Shaping a nanobody against a bacterial acetyltransferase

We begin with a tyrosine, set on a helix with a tryptophan and a phenylalanine just behind it. It belongs to our target, a bacterial [ribosomal protein bS18]-alanine N-acetyltransferase, and our binder is a nanobody. All the structures and binding effects you will meet are predicted by computation, and none has been measured.

Here is the target: MVDLGPDHLPRLMEIERRSFASPWREGDFLYWFGFTGALCLGWAEADGLVAYALGYRRDQSFHLTSLAVVPERRRQGVAWTLLQRVLRWAADQGATRCTLEVRATNGAALRLYARAGFRQMERRAGYYEDPPDDGVIMEIEIL

And here is the starting nanobody: QVQLQESGGGLVQAGGSLRLSCAASGNISGFDPAGWYRQAPGKEREFVAAINEEGNTVYADSVKGRFTISRDNAKNTVYLQMNSLKPEDTAVYYCASGPIEYWGQGTQVTVSS

This is the structural model for those sequences.
Amino acid sequence: MVDLGPDHLPRLMEIERRSFASPWREGDFLYWFGFTGALCLGWAEADGLVAYALGYRRDQSFHLTSLAVVPERRRQGVAWTLLQRVLRWAADQGATRCTLEVRATNGAALRLYARAGFRQMERRAGYYEDPPDDGVIMEIEIL
Amino acid sequence: QVQLQESGGGLVQAGGSLRLSCAASGNISGFDPAGWYRQAPGKEREFVAAINEEGNTVYADSVKGRFTISRDNAKNTVYLQMNSLKPEDTAVYYCASGPIEYWGQGTQVTVSS
């Protein structure tokens, strides 16, 4: 596990483009790196970064903004391991909850978060655009 | 709901200076980080600078050494000091706040040669 910074931008943008319909641009990552309460955590292997997580703490809550794994490493426990490290980091920063939003049609992510103990708190119709989708708001308590 | 109001834009000669301000009001719990983006006609919006509550800063390469971002947390205000302005700095400058959730209305900066 490595802390992400500007030197990781080319690989971050590559994973971002392969993972999301509306990927972040370089400037969005630069803005994020300036955020004191932000988590920028990567999973690096010998050939480079294969996964990352972004999130931030606000008050007593941690919001997981993104969790991405390159396609060739999916279903190998990478996302699970990274999520556990995210939750540990949030607890170490004093957060008592973790929240996220996920597309209602993203069954793999919904199952991952449910397995980790996240509960659905709300479903918002039409929350996502391109393509349209509902958003599921999920939360876990951190001890 | 946080509201962001930019000010300080205008017309300036190349080599000149301007100082932009961004004042946050309303529900300001998300005014960290704070920063500036800009958009020139026909181009995509691009990152300029950001600053967090602790005063740590990040700049786009194109403005390093010429622009300085700062903040006054007591006033919930962020500033962008722009020195040695060039015609390519001409754009609408937008204040951004939080994890890219909130944007101001923008202020025009025009740099003439």
């Amino acid at each position: 596990m490595v802390d992400l910074g500007p030197d990781h931008l080319p690989r971050l943008m590559e994973i971002e483009r392969r993972s999301f319909a509306s990927p972040w641009r370089e400037g969005d990552f630069l803005y994020w790196f300036g955020f004191t309460g932000a988590l920028c955590l990567g999973w690096a292997e010998a050939d480079g970064l294969v996964a990352y997580a972004l999130g931030y703490r606000r008050d007593q809550s941690f919001h997981l903004t993104s969790l991405a794994v390159v396609p060739e490493r999916r279903r190998q426990g990478v996302a699970w391991t990274l999520l556990q490290r995210v939750l540990r980091w949030a607890a170490d920063q004093g957060a008592t909850r973790c929240t996220l939003e996920v597309r209602a049609t993203n069954g793999a992510a919904l199952r991952l978060y449910a397995r980790a103990g996240f509960r659905q708190m709300e479903r918002r119709a039409g929350y996502y655009e391109d393509p349209p989708d509902d958003g599921v708001i999920m939360e876990i308590e951190i001890l | 709901q946080v509201q962001l109001q930019e000010s300080g834009g205008g017309l300036v000669q190349a080599g000149g200076s301007l100082r932009l301000s961004c004042a946050a009001s309303g529900n300001i719990s998300g005014f960290d980080p704070a920063g500036w983006y800009r958009q020139a006609p026909g181009k995509e919006r691009e990152f300029v600078a950001a600053i967090n509550e602790e005063g740590n800063t990040v700049y786009a390469d194109s403005v390093k050494g010429r622009f300085t971002i700062s903040r006054d947390n007591a006033k919930n205000t962020v500033y962008l000091q722009m020195n040695s302005l060039k015609p390519e700095d001409t754009a609408v400058y937008y204040c951004a706040s939080g994890p890219i959730e909130y944007w101001g209305q923008g202020t025009q900066v025009t740099v003439s040669s």

That tyrosine is target Y31. We number sequentially along each chain, without an antibody scheme. Each trial makes a pair of substitutions in the best nanobody so far, which we call the reference. At first that is the starting design, whose position on the target is uncertain.

Trial 1 makes N52→Q in CDR2 and P99→Q in CDR3, and predicted affinity falls below the reference. One substitution lengthens an amide and the other frees the backbone from a proline ring. Neither design can be placed reliably, so we have no contacts to explain the loss.

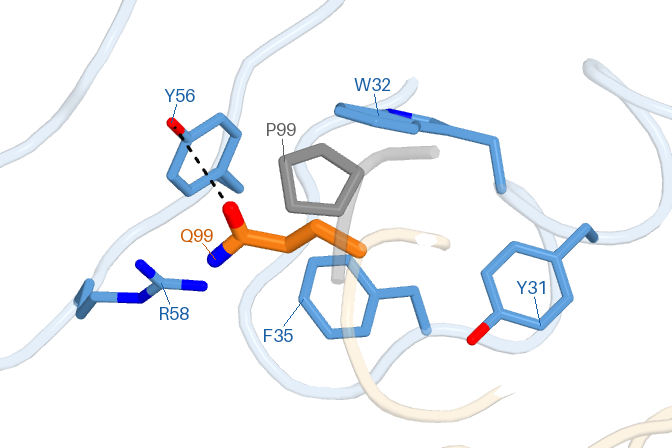
P99→Q near target Y31, W32, F35 and Y56, with the old side chain gray, the new one orange and target residues blue. Here and below, any dashes link polar atoms that lie close in one sampled model; the text goes by what most predictions agree on, which may be fewer bonds.

In trial 2, swap in G35→S in CDR1 along with N52→D, and we expect a weaker binder. We add a hydroxyl and a negative charge, but with the pose still unsettled we cannot say what they meet.

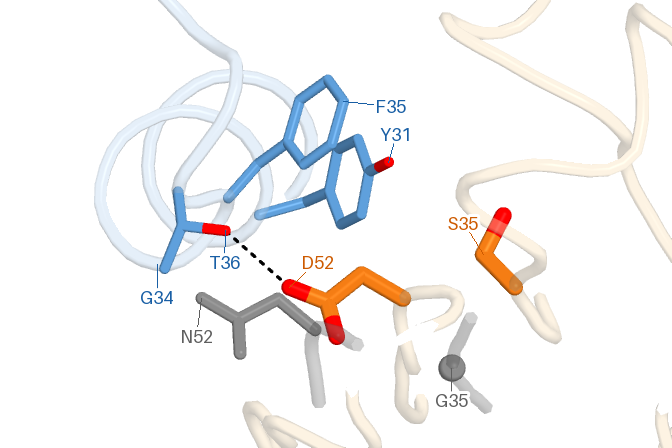
N52→D and G35→S with target Y31, G34, F35 and T36.

Trial 3 examines D32→G in CDR1 with V58→I in CDR2, and computed binding is weaker. A carboxylate goes and a branched side chain grows, again without a trustworthy interface to interpret.

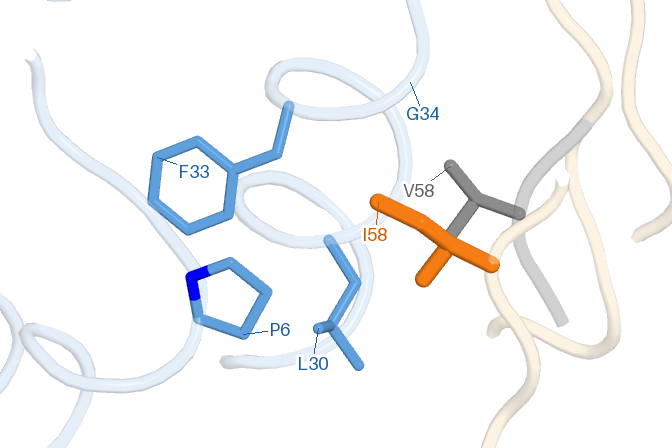
V58→I with target P6, L30, F33 and G34.

Trial 4 makes A34→G in CDR1 and G98→E in CDR3; modelled affinity decreases. One loop gains a flexible glycine while the other trades one for an acid, but no dependable contacts tell us which matters.

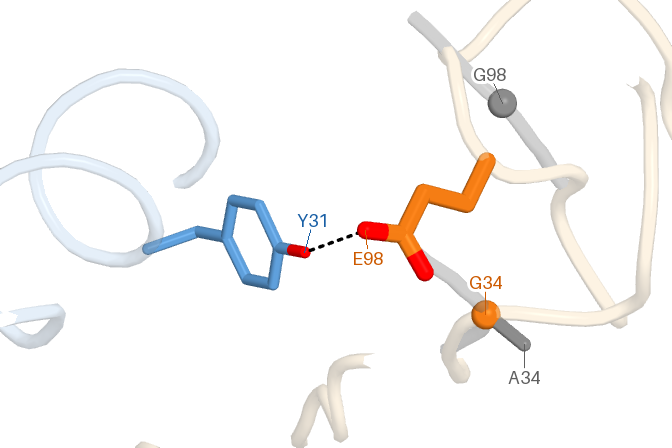
G98→E and A34→G near target Y31, with the old binder laid onto the new pose.

Put G30→Q and G35→D into CDR1 for trial 5, and the binder is predicted to end up weaker. Both glycines become polar residues, and placement stays uncertain. The starting design remains our reference.

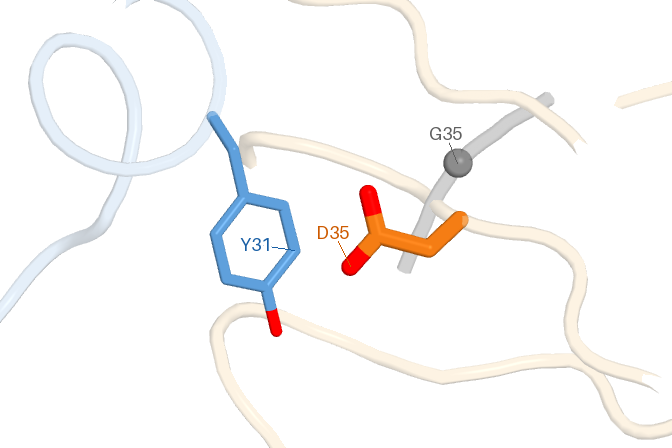
G35→D with target Y31.

For trial 6 we assess G30→S in CDR1 with I100→W in CDR3, and predicted binding is far stronger. Now there is a credible pose. Binder S30 only grazes target R58, while W100 nestles against target W24, D28, Y31 and W32. A broad indole ring suits such aromatic surroundings, so it plausibly contributes, although we cannot separate the substitutions. Both enter the reference.

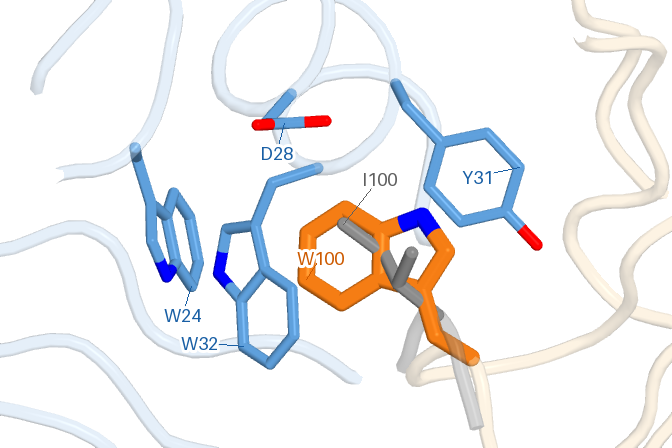
I100→W with target W24, D28, Y31 and W32.

Trial 7 brings E54→F in CDR2 and P99→Y, and computed affinity drops sharply. Binder E54 only brushes target T36 in the reference, whereas P99 rests against target W32, F35 and Y56. The variant loses its reliable pose, perhaps because tyrosine overfills the space around the proline.

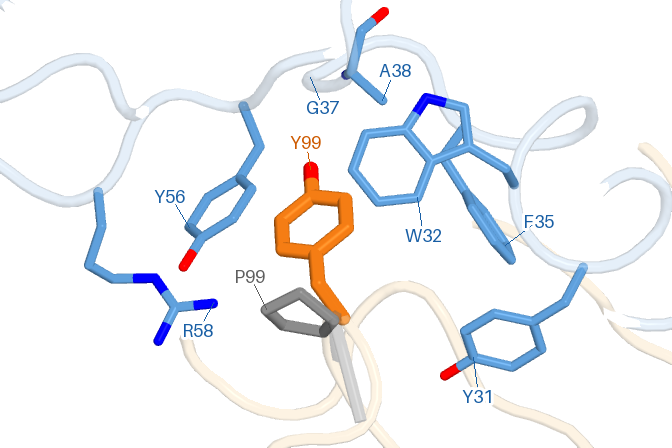
P99→Y with target Y31, W32, F35, Y56 and R58.

Swap in N52→Q and W100→D for trial 8, and the modelled binder is much weaker. The reference uses N52 to hydrogen-bond to the backbone of target G34, and W100 to cover the aromatic patch. The variant cannot be placed with confidence. A small, charged aspartate seems ill suited to that patch, though the longer amide may also hurt.

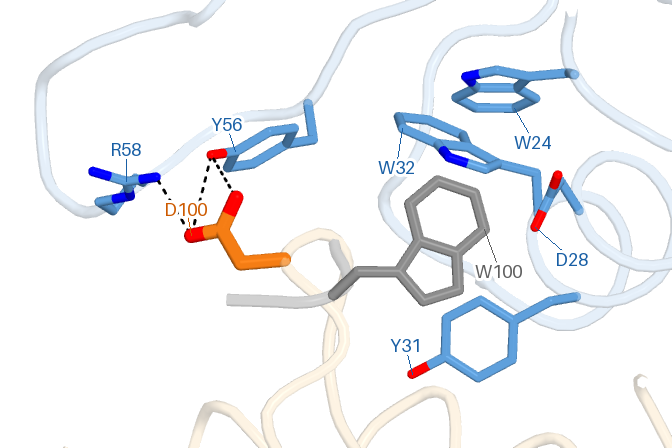
W100→D with target W24, D28, Y31 and W32.

Trial 9 tests P33→L in CDR1 with P99→F, and binding is predicted to be weaker. Binder L33 keeps the proline's contacts with target Y31, G34 and F35, but loses its backbone hydrogen bond to Y31. Binder F99 keeps its aromatic neighbours and reaches target R58, while binder D32 loses a hydrogen bond to target T36. The extra contact apparently fails to repay those losses.

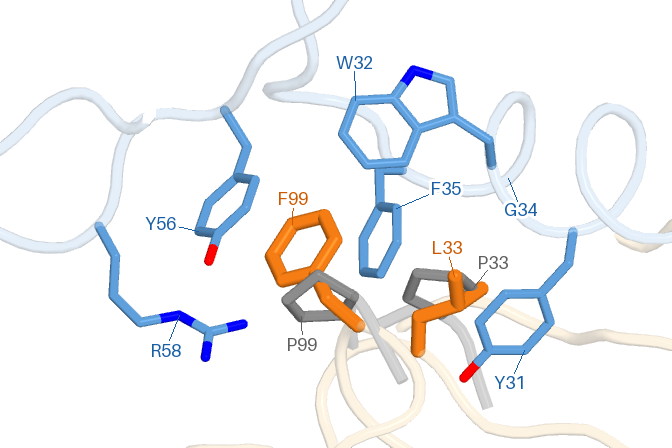
P99→F and P33→L with target Y31, W32, G34, F35, Y56 and R58.

Trial 10 makes S30→Y and P99→A; predicted affinity rises. Binder Y30 now lies against target R58, where an aromatic ring can complement a flat, positive group. Binder A99 still meets target W32, F35 and Y56, so a methyl seems sufficient there. The gain comes despite binder D32 lacking its hydrogen bond to target T36 and binder F47 leaving target L30. We carry both substitutions forward.

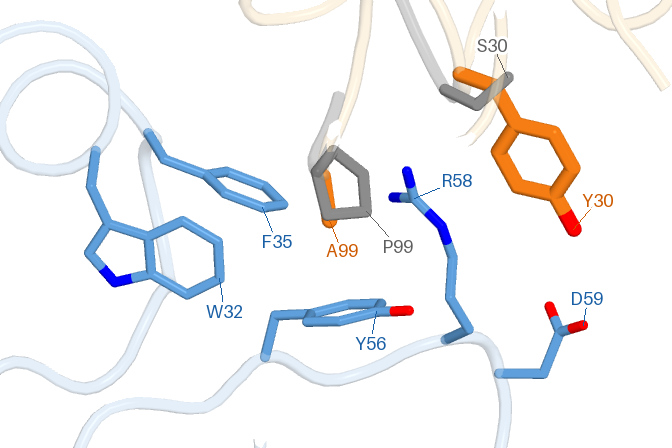
P99→A and S30→Y with target W32, F35, Y56, R58 and D59.

Introduce A34→W and A99→H in trial 11, and we expect a far weaker binder. Binder A34 lightly touches target Y31, but the tryptophan finds no steady partner. Binder H99 trades target W32 for T65. Elsewhere, binder W100 also loses target W32, and V58 loses target L30, suggesting that the added bulk displaces neighbouring contacts.

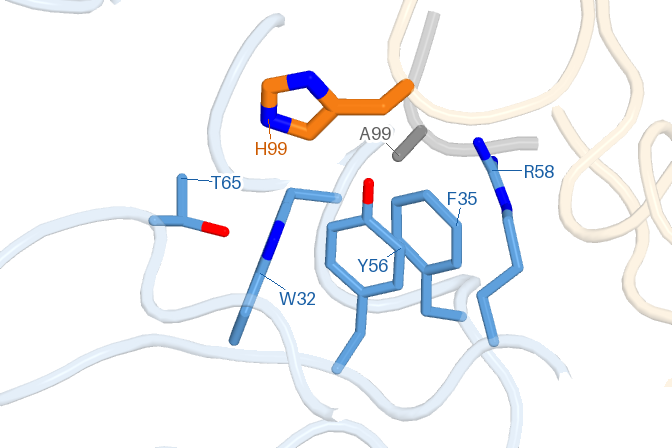
A99→H with target W32, F35, Y56, R58 and T65.

Trial 12 considers D32→Y with N52→L, and computed binding is much weaker. Binder D32 skims target F35 and T36, whereas the tyrosine makes no lasting contact. The leucine still meets target G34, but its side chain cannot supply the asparagine's hydrogen bond, which may account for part of the loss.

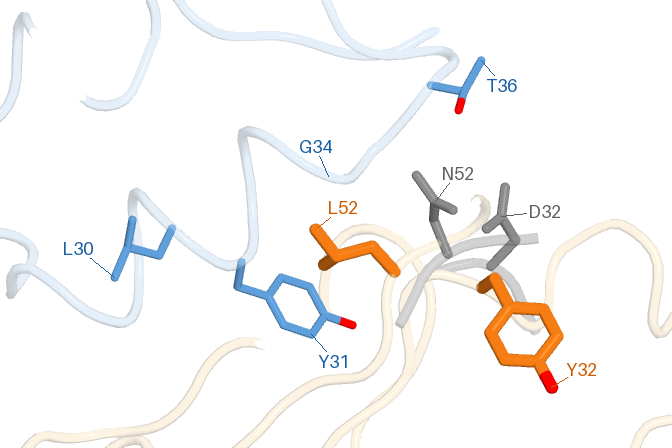
N52→L and D32→Y with target L30, Y31, G34 and T36.

Trial 13 makes A96→L and E101→T in CDR3; modelled affinity declines. The leucine contacts target Y31 more fully, but the threonine gives up a hydrogen bond to target Y56 and a salt bridge with target R58. Binder D32, P33 and Y37 gain contacts, while P33 loses its backbone hydrogen bond to target Y31. The polar losses seem to outweigh the gains.

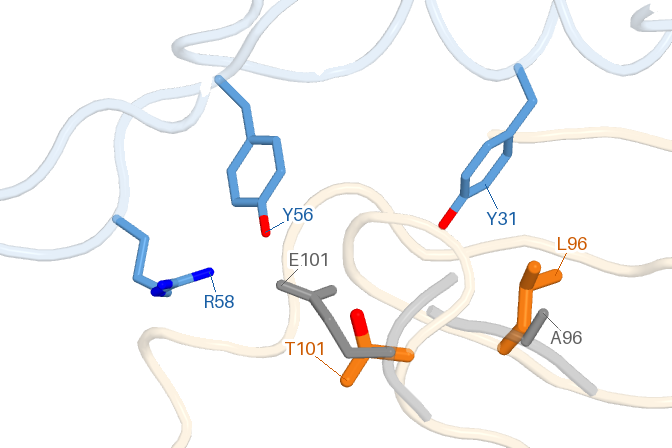
E101→T and A96→L with target Y31, Y56 and R58.

Swap in P33→Y and G35→I for trial 14, and the prediction is a far weaker binder. Both original residues touch target Y31, the glycine only lightly, and the variant has no dependable placement. There may be too little room beside that ring for larger side chains.

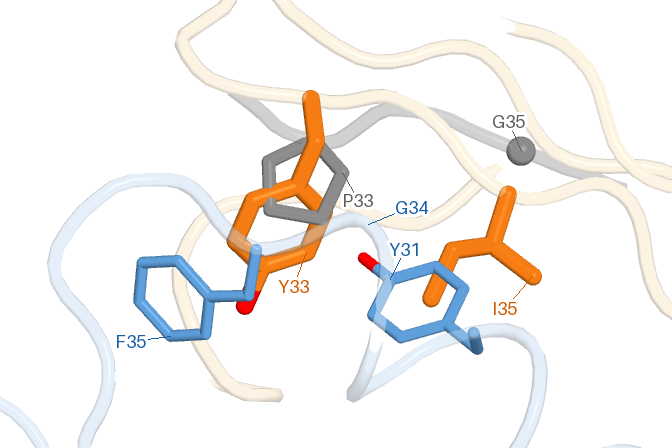
P33→Y and G35→I with target Y31, G34 and F35, the variant laid onto the earlier design's pose.

In trial 15 we assess E53→L and V58→Y in CDR2, and predicted binding is stronger. The leucine just reaches target T36, where the glutamate has no steady contact. The tyrosine keeps the valine's contact with target L30 and extends to F33 and G34, plausibly covering more nonpolar helix surface. Binder D32 regains its hydrogen bond to target T36, while binder P33 and Y37 settle against target G34 and Y31, respectively. This becomes the reference.

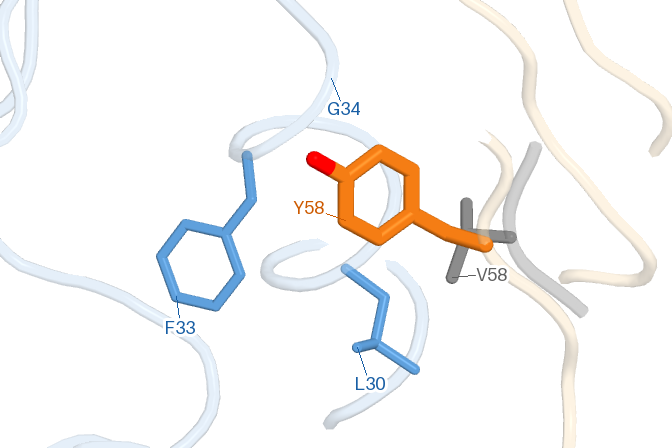
V58→Y with target L30, F33 and G34.

Trial 16 makes G98→D and A99→W; computed affinity falls steeply. In the reference, the backbone of G98 hydrogen-bonds to target Y31, and A99 fits against target W32, F35 and Y56. The variant's pose is unreliable, which suggests that this stretch of CDR3 tolerates added charge or bulk poorly.

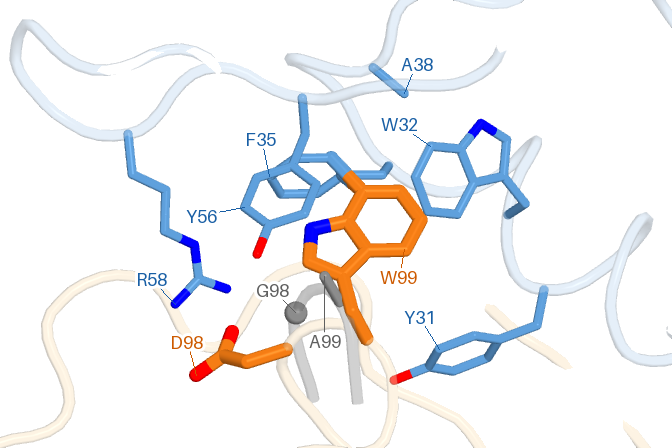
A99→W and G98→D with target Y31, W32, F35, Y56 and R58.

Put in P33→G and, in CDR2, N56→K for trial 17, and we expect a stronger binder. Neither side chain at binder position 56 holds a target contact. The glycine gives up the proline's backbone hydrogen bond and only skims target Y31, G34, F35 and T36. Next door, however, binder D32 now leans on target F35 and exchanges its earlier hydrogen bond to T36 for bonds through its own backbone. Glycine may let the loop resettle, though the lysine's charge could contribute. We keep both.

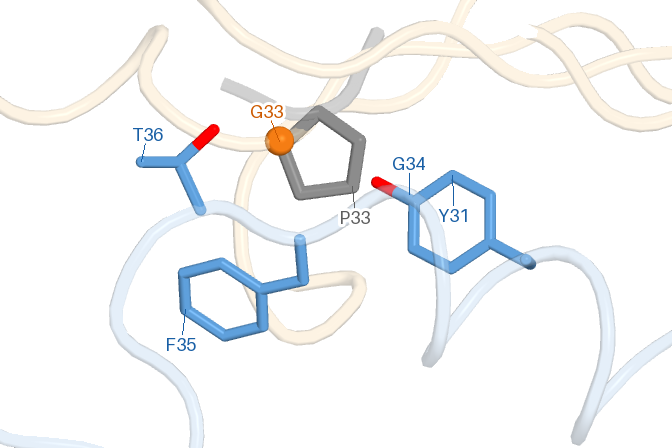
P33→G with target Y31, G34, F35 and T36.

That gives us the best design overall, predicted to bind far more strongly than the start. It carries G30→Y, P33→G, E53→L, N56→K, V58→Y, P99→A and I100→W, and its interface is modelled with confidence.

Here is its sequence: QVQLQESGGGLVQAGGSLRLSCAASGNISYFDGAGWYRQAPGKEREFVAAINLEGKTYYADSVKGRFTISRDNAKNTVYLQMNSLKPEDTAVYYCASGAWEYWGQGTQVTVSS

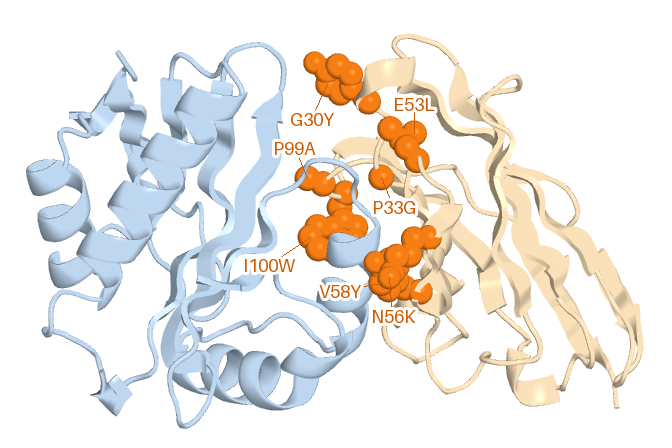
The final complex, with the target pale blue, the binder pale orange and side chains that differ from the start as orange spheres.

So what does this target want? The predictions favor a binder that surrounds target Y31, using the side chains of Y37, F47, A50 and A96 and backbone hydrogen bonds from positions 96 to 98. They favor aromatic rings in particular places: binder W100 against target W24, Y31 and W32, binder Y58 over target L30, F33 and G34, and binder Y30 against target R58.

Polar contacts complete the modelled interface. Binder D32 and E101 form salt bridges with target R58, and the backbones of binder D32 and L53 hydrogen-bond to target T36. From the framework, Y37 hydrogen-bonds to target D28, while E44 and R45 engage target R25.

Because substitutions come in pairs, each preference remains an inference. Still, the predictions favor keeping binder positions 33, 34, 35, 98 and 99 small, retaining the asparagine at 52, and preserving the acids at 32 and 101. Above all, they argue against putting a bulky ring at 99 or trading the tryptophan at 100 for an acid.